The target was a bacterial phenylacetic acid degradation protein, or possibly one domain of it.

Target sequence: MPIYQIDGLTPVVPEESFVHPTAVLIGDVILGKGVYVGPNASLRGDFGRIVVKDGANIQDNCVMHGFPEQDTVVEEDGTYWS

Starting nanobody, numbered sequentially rather than by an antibody scheme: QVQLQESGGGLVQAGGSLRLSCAASRSIDSFNATNWYRQPPGMQRELVATIMSDGRTNYADSVKGRFTISRDRARNTVYLQMNSLKPEDTGVYYCNAIQLSGSGIDYDEYWGQGTQVTVSS

Co-folded model of the target and the binder:
Amino acid sequence: MPIYQIDGLTPVVPEESFVHPTAVLIGDVILGKGVYVGPNASLRGDFGRIVVKDGANIQDNCVMHGFPEQDTVVEEDGTYWS
Amino acid sequence: QVQLQESGGGLVQAGGSLRLSCAASRSIDSFNATNWYRQPPGMQRELVATIMSDGRTNYADSVKGRFTISRDRARNTVYLQMNSLKPEDTGVYYCNAIQLSGSGIDYDEYWGQGTQVTVSS
Repeated sequence: MPIYQIDGLTPVVPEESFVHPTAVLIGDVILGKGVYVGPNASLRGDFGRIVVKDGANIQDNCVMHGFPEQDTVVEEDGTYWS
Repeated sequence: QVQLQESGGGLVQAGGSLRLSCAASRSIDSFNATNWYRQPPGMQRELVATIMSDGRTNYADSVKGRFTISRDRARNTVYLQMNSLKPEDTGVYYCNAIQLSGSGIDYDEYWGQGTQVTVSS
């Protein structure tokens, strides 16, 4: 799957979520339940933590890169566009 | 080969309702996700709603509270009930289904031909 460990951190993808096979999740990424991650999305948690809360969606082709000292958060039921 | 056929589009005044249908040529239980996308004039497709194999649903912010995705397993059909329609909802609506291979490396993706929804002010 398109899920990659870095620095001992592996993305957390609950069974109750959907990650499109063309999406890429790296490192410190935490998905909630009912999350949809669209085609070609890139969630890069190699620099800071990314949290996608329950029911949120990541639209097609979006890129998200975490930053240190502060979680990058998509709120419950929220939509992320980049 | 899977076929998806959308229906239910049309012209409607703002504030009105439409129900879109997506009839599948195989059991919809075989899909890991079944989605509605829309393509507004001159824009890229965007996800509107998802129903996952376990029945969980997901909605774009712009339609939450107004649109409902549902399914009828007996008819192999997924629906999008669209209420309180706005001119911004105008576009071609596409049904999309994704079936993952058992290994998770390969997948199949199916698209319908689309149905036009036009919301007049």

None of these binders was made or tested, and every structure and binding effect here was computed.

The first variant paired Met52→Ile with Asp54→Ser in the nanobody's CDR2, and its predicted binding was, in a word, worse. Met52 had rested against the target's Ser17, Phe18, Gly34 and Tyr36, while Asp54 only grazed target Glu16. The variant could not be placed reliably. A shorter, branched isoleucine may have covered that patch poorly, but the swaps were not separated. The starting design remained the template, the best design so far and the base for further swaps.

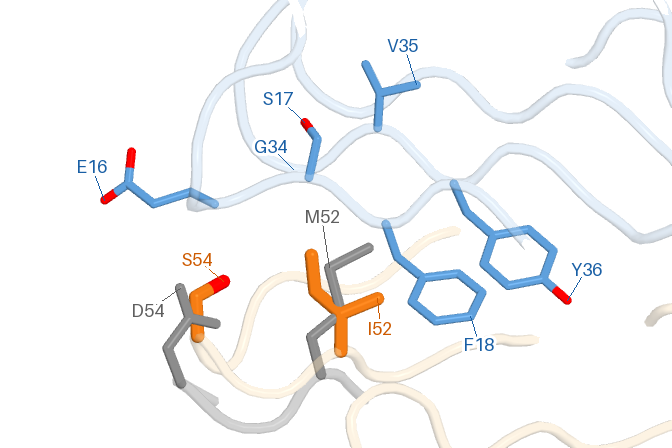
Met52→Ile and Asp54→Ser near target Glu16, Phe18 and Tyr36, with old side chains in gray, new ones in orange and target residues in blue. Throughout, dashed lines are the polar contacts of just the one model drawn; the text follows the consensus of the predictions, so the two can differ.

Asn32→Asp and Ala33→Pro in CDR1, with Arg56→Tyr in CDR2, looked like a long step backward in the prediction. Asn32 and Ala33 had both touched the target's Phe18, and Arg56 had lain against its Glu16. No dependable complex emerged. A charge beside the aromatic ring, a proline constraining the loop or the loss of arginine near an acid could each have contributed.

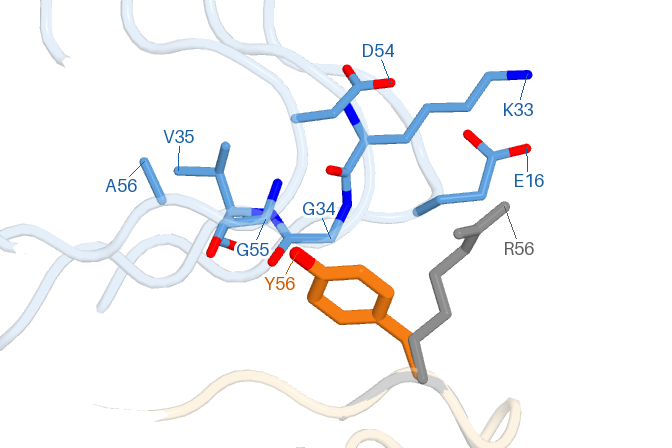
Arg56→Tyr laid onto the template's pose, near target Glu16, Lys33 and Gly34.

Asn32→Gly, Arg56→Gly and the CDR3 swap Tyr107→Lys were together predicted to reduce affinity sharply. The glycines removed side chains that had met target Phe18 and Glu16, and lysine replaced a ring lying on target His20, Pro21 and Thr22. With all three loops altered and the binding mode uncertain, no single swap could be blamed.

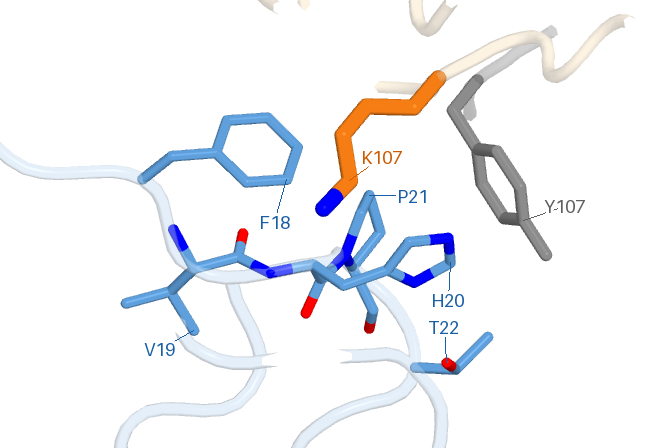
Tyr107→Lys laid onto the template's pose, near target His20, Pro21 and Thr22.

The outcome of Asp54→Ser with Tyr59→Ala, both in CDR2, was no real change in predicted binding. Ser54 still brushed target Glu16. Position 59 hydrogen-bonded to target Asn57 through its backbone, which alanine did just as well. Nearby, the binder's Arg56 and Asn58 gained some packing while Met52 lost touch with target Tyr36. The swaps were not kept, but the tolerance of Ser54 suggested that isoleucine had been the first variant's problem.

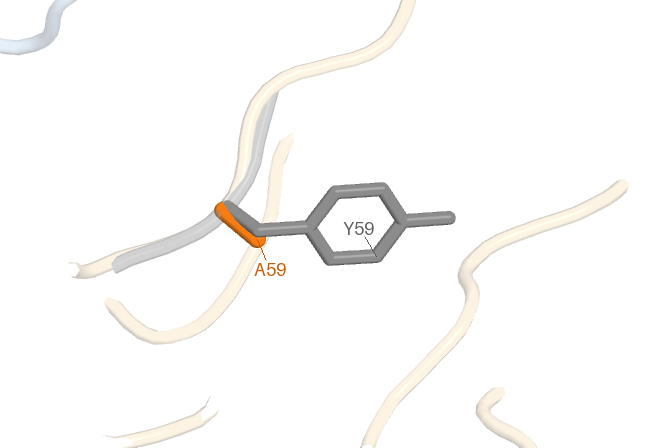
Tyr59→Ala, with no target residue close enough to be drawn.

For Thr50→Asp, alone in CDR2, the computed effect on binding was strongly unfavorable. Threonine had sat against the target's Tyr36, and with aspartate there the nanobody found no convincing position. A carboxylate is costly to strip of water, so burying one against this ring was a likely cause.

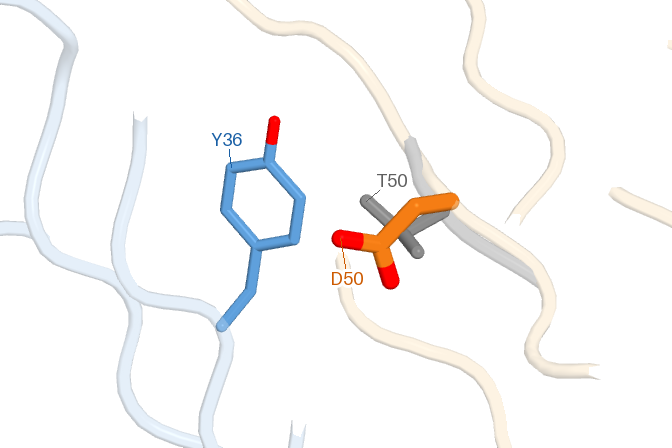
Thr50→Asp laid onto the template's pose, beside target Tyr36.

Set against the template, Met52→Phe was predicted to bind better. The ring kept methionine's contacts with target Gly34 and Tyr36 and reached Glu16 and Val35, though those with Ser17 and Phe18 dropped out in this model. A broad, rigid, nonpolar side chain probably covered the patch better than a flexible one. This variant became the template.

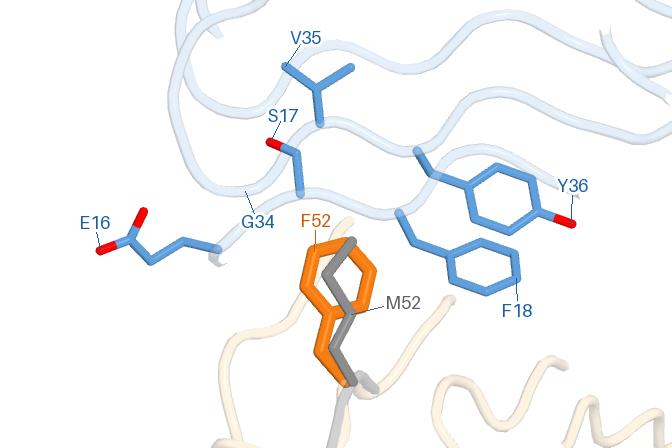
Met52→Phe among target Glu16, Ser17, Phe18, Gly34, Val35 and Tyr36.

Ala33→Val in CDR1 with Leu100→Ile in CDR3 could be summed up as better for predicted binding. Val33 stayed on target Phe18, and Ile100 on Phe18 and Pro21. The binder's Phe52 picked up Phe18 but lost Tyr36, while Ile98 slipped off target His20 and Tyr107 off Thr22. The contacts did not clearly explain the gain, although a snugger fit around Phe18 was plausible. Both swaps were carried forward.

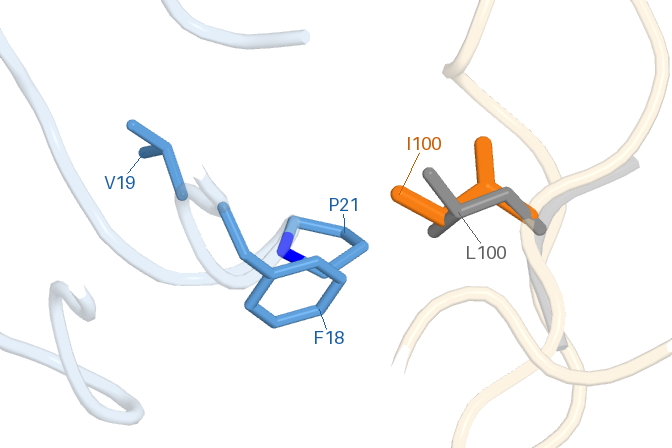
Leu100→Ile beside target Phe18, Val19 and Pro21.

Asn32→Met and Asn35→Asp in CDR1, combined with Phe52→Ala, looked like a major setback in the model and gave no trustworthy complex. Asn32 had touched target Phe18, and Asn35 had both leaned on and hydrogen-bonded to target Tyr36. Aspartate put a charge beside that ring, while alanine removed most of the side chain covering target Ser17, Phe18, Gly34 and Val35. Either might have been enough.

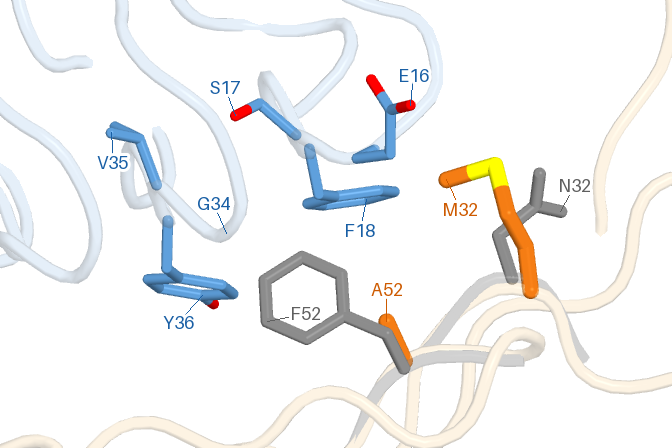
Phe52→Ala and Asn32→Met laid onto the template's pose, near target Phe18, Gly34 and Tyr36.

The combination of Val33→Leu, Asn35→Asp and Phe52→Pro was likewise predicted to cut affinity heavily, with no settled pose. It again placed an acid by target Tyr36 and removed the ring at binder position 52, this time also enlarging the residue facing target Phe18. Proline may have distorted CDR2 as well, but the effects could not be untangled.

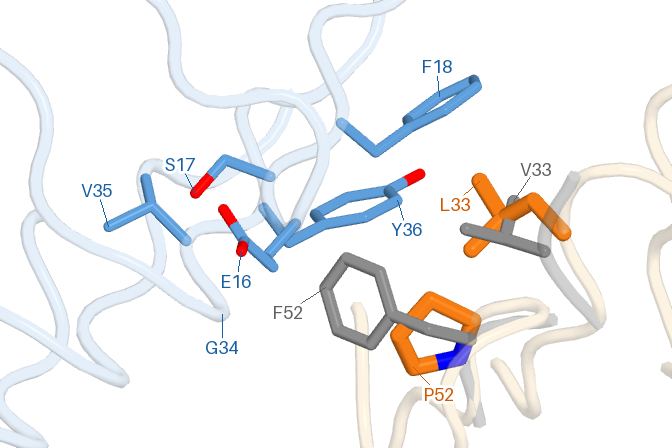
Phe52→Pro and Val33→Leu laid onto the template's pose, near target Phe18, Val35 and Tyr36.

The outcome of Thr50→Ala, with Gln99→Arg and Gly104→Arg in CDR3, was a gain in predicted binding. Ala50 only skimmed target Tyr36, but the binder's Phe52 regained that residue, and Ile98 returned to target His20. Arg104 lay against target Met1, which glycine had scarcely reached, while position 99 made no lasting contact before or after. The longer reach at 104 or the extra room at 50 may have helped, though neither was isolated. All three swaps entered the template.

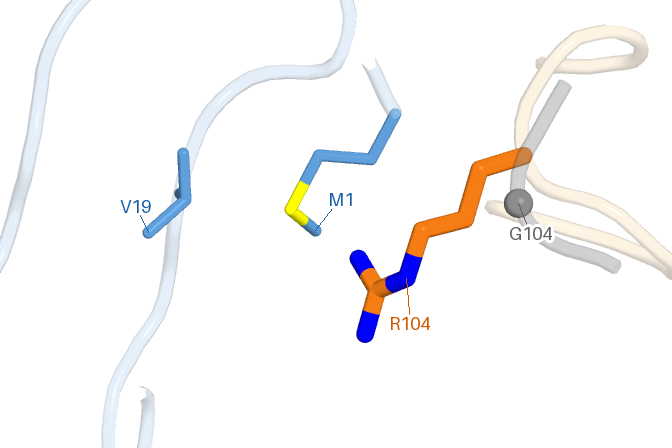
Gly104→Arg near target Met1 and Val19.

For Phe52→Tyr with Asn58→Pro, both in CDR2, the modelled effect was severely unfavorable, and the docking became unreliable. Asn58 had hydrogen-bonded to the backbone of target Gly34, Gly55 and Ala56, and also to target Asn57. Proline has no side-chain amide to supply those bonds. Tyrosine added a hydroxyl to a closely surrounded ring, a possible second cost.

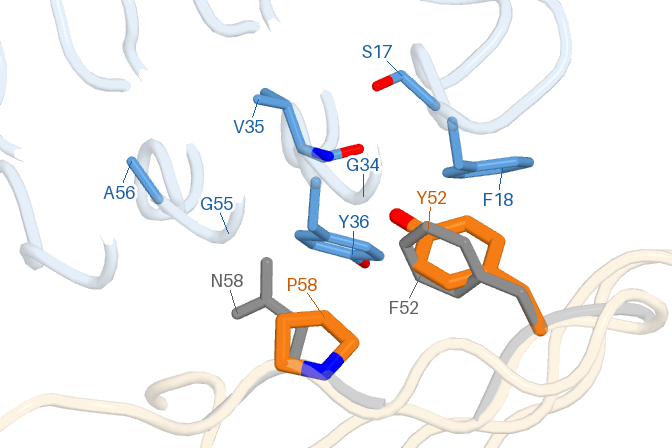
Phe52→Tyr and Asn58→Pro laid onto the template's pose, near target Gly34, Tyr36, Gly55 and Ala56.

Compared with the template, Val33→Leu alone came out far worse in predicted binding. Leucine kept target Phe18 and extended to Tyr36, but the binder's Asn35 lost both its hydrogen bond and its packing with Tyr36, and Asn32 came away from Phe18. The site had accepted alanine and valine, so the longer side chain seemed to crowd out its neighbors. Its new contact did not make up for theirs.

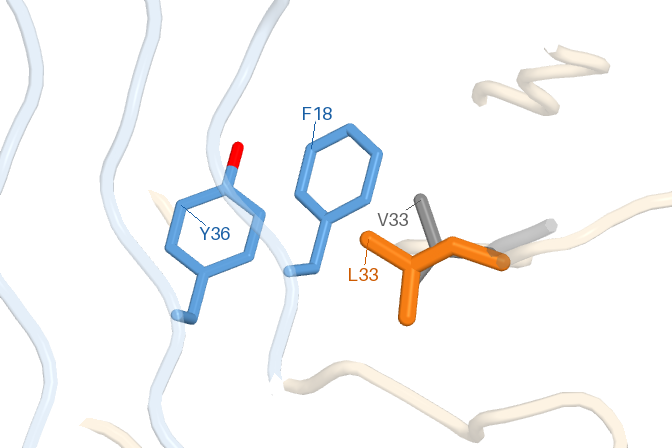
Val33→Leu beside target Phe18 and Tyr36.

Asn58→Tyr on its own left predicted binding, in short, much worse, without a credible pose. Asparagine's compact amide can both donate and accept hydrogen bonds, which suited the target backbone at Gly34, Gly55 and Ala56. A bulky ring probably could neither fit there nor reproduce those bonds. Losing the same amide could also have accounted for the earlier result with proline.

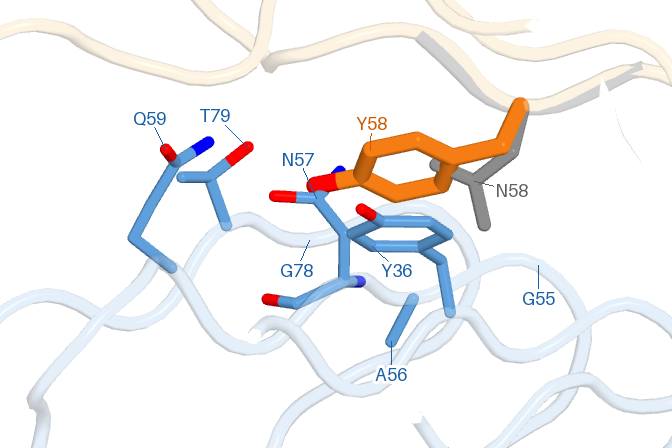
Asn58→Tyr laid onto the template's pose, near target Tyr36, Gly55, Ala56 and Asn57.

Ile98→Asn, Arg104→Gly and Tyr107→Trp, all in CDR3, looked like a step backward for computed binding. Asn98 held target Phe18 but lost His20, Gly104 gave up target Met1, and Trp107 kept tyrosine's contacts with His20 and Pro21. Among other shifts, the binder's Asn35 lost its hydrogen bond to target Tyr36, and Arg56 moved from target Glu16 toward Lys33. Reduced packing at 98 and 104 was a reasonable explanation, though tryptophan could not be cleared.

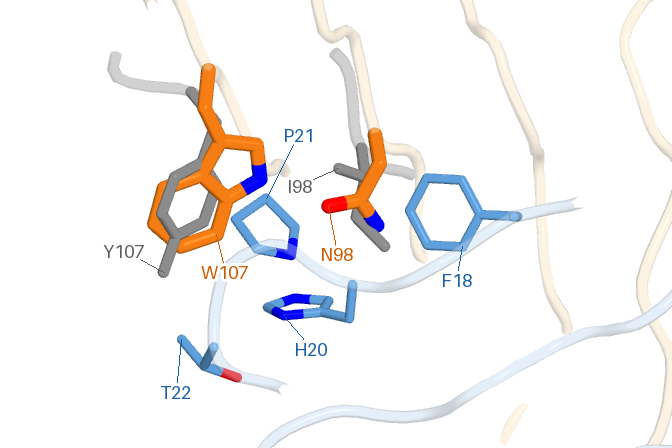
Tyr107→Trp and Ile98→Asn near target Phe18, His20, Pro21 and Thr22.

Val33→Leu, Phe52→Tyr and Arg56→Glu together were predicted to be strongly affinity-reducing, and the complex was left poorly defined. Glutamate at 56 would have relieved the like-charge pairing with target Lys33 while creating another with target Glu16. Since Leu33 had already been very costly alone, this variant said little about the charge reversal or the tyrosine.

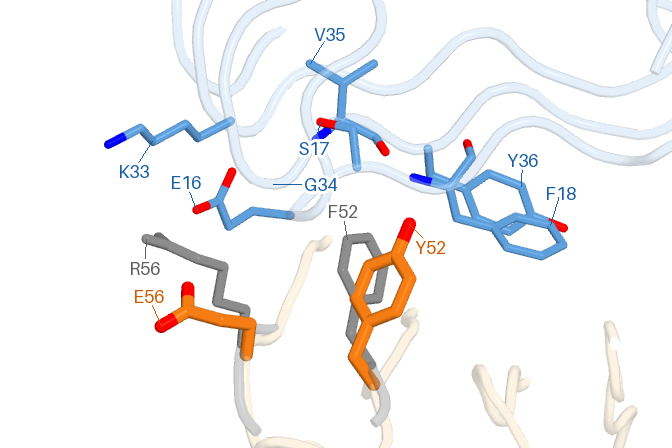
Phe52→Tyr and Arg56→Glu laid onto the template's pose, near target Glu16, Phe18, Lys33 and Tyr36.

The outcome of Phe52→His, Tyr107→Lys and the CDR3 swap Glu109→Asp was a large loss of predicted binding, with no reliable placement. Histidine offered a smaller, more polar ring to the target patch around Phe18 and Tyr36, and lysine removed the ring lying on target His20 and Pro21. Glu109 had touched and hydrogen-bonded to His20, which the shorter aspartate may have struggled to reach. Their separate shares remained unknown.

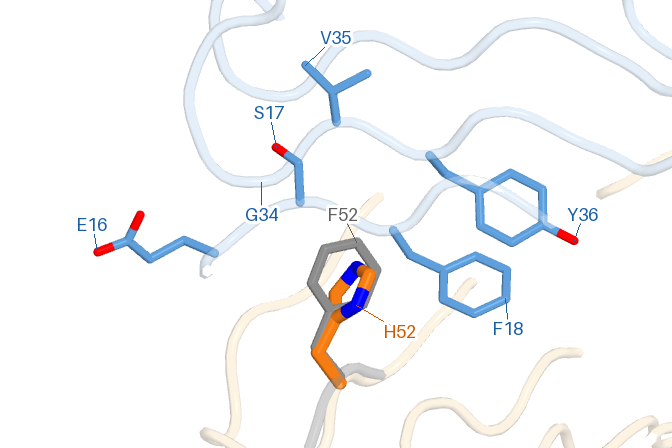
Phe52→His laid onto the template's pose, near target Phe18, Gly34, Val35 and Tyr36.

For Ser103→Gly, Tyr107→Phe and Asp108→Glu in CDR3, the computed effect on binding was essentially null. Phe107 kept target His20 and Pro21 and added Thr22, suggesting that the tyrosine hydroxyl was dispensable. Gly103 merely brushed target Met1, and position 108 had no steady partner with either acid. The template stayed as it was.

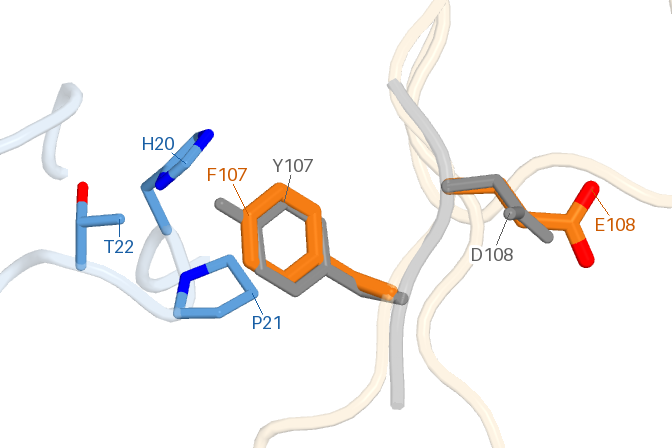
Tyr107→Phe and Asp108→Glu, with target His20, Pro21 and Thr22.

The best design overall therefore carried Ala33→Val, Thr50→Ala, Met52→Phe, Gln99→Arg, Leu100→Ile and Gly104→Arg. It was predicted to bind far better than the starting nanobody, and its interface was modelled with confidence.

Final nanobody: QVQLQESGGGLVQAGGSLRLSCAASRSIDSFNVTNWYRQPPGMQRELVAAIFSDGRTNYADSVKGRFTISRDRARNTVYLQMNSLKPEDTGVYYCNAIRISGSRIDYDEYWGQGTQVTVSS

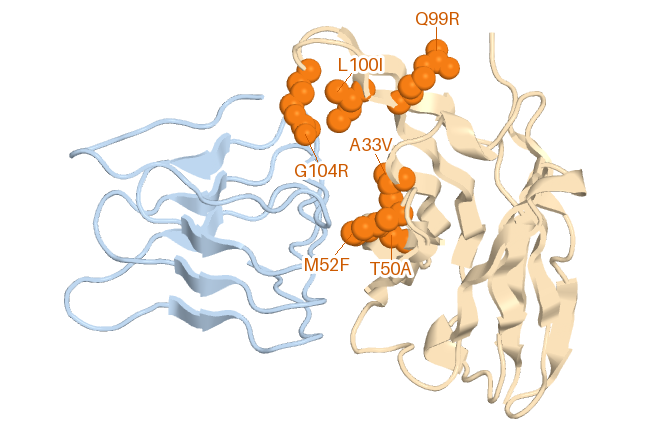
The whole final complex, with the target in pale blue, the binder in pale orange and the side chains that differ from the start as orange spheres.

The predictions favored close nonpolar packing around the target's Phe18 and Tyr36, alongside well-placed hydrogen bonds. The clearest preferences in the binder, each backed by a single swap, were phenylalanine over methionine at 52, asparagine at 58 to meet the target backbone, a residue no larger than valine at 33, and a small uncharged residue at 50. Asn35 belonged with these, since both posed variants that lost its hydrogen bond to target Tyr36 fared worse.

In CDR3, on evidence from combined swaps, the models favored aliphatic side chains at 98 and 100 against target Phe18, His20 and Pro21, tyrosine or phenylalanine at 107, and Glu109 bonding to His20. Arg104 against target Met1 was a possible extra. The framework supplied contacts that were never varied: Tyr37 with target Tyr36 and Asp60, Glu46 with Trp81, Leu47 with Tyr36, Asn57 and Gln59, Asp61 with Gly78 and Thr79, and Lys64 with Asp77. Binder positions 54, 59, 103 and 108 appeared tolerant of the swaps tried.

The predictions argued most directly against aspartate at 50, leucine at 33 and tyrosine at 58. More tentatively, they disfavored aspartate at 35, lysine at 107, giving up Arg56, prolines in the contacting loops, and small or polar replacements for Phe52.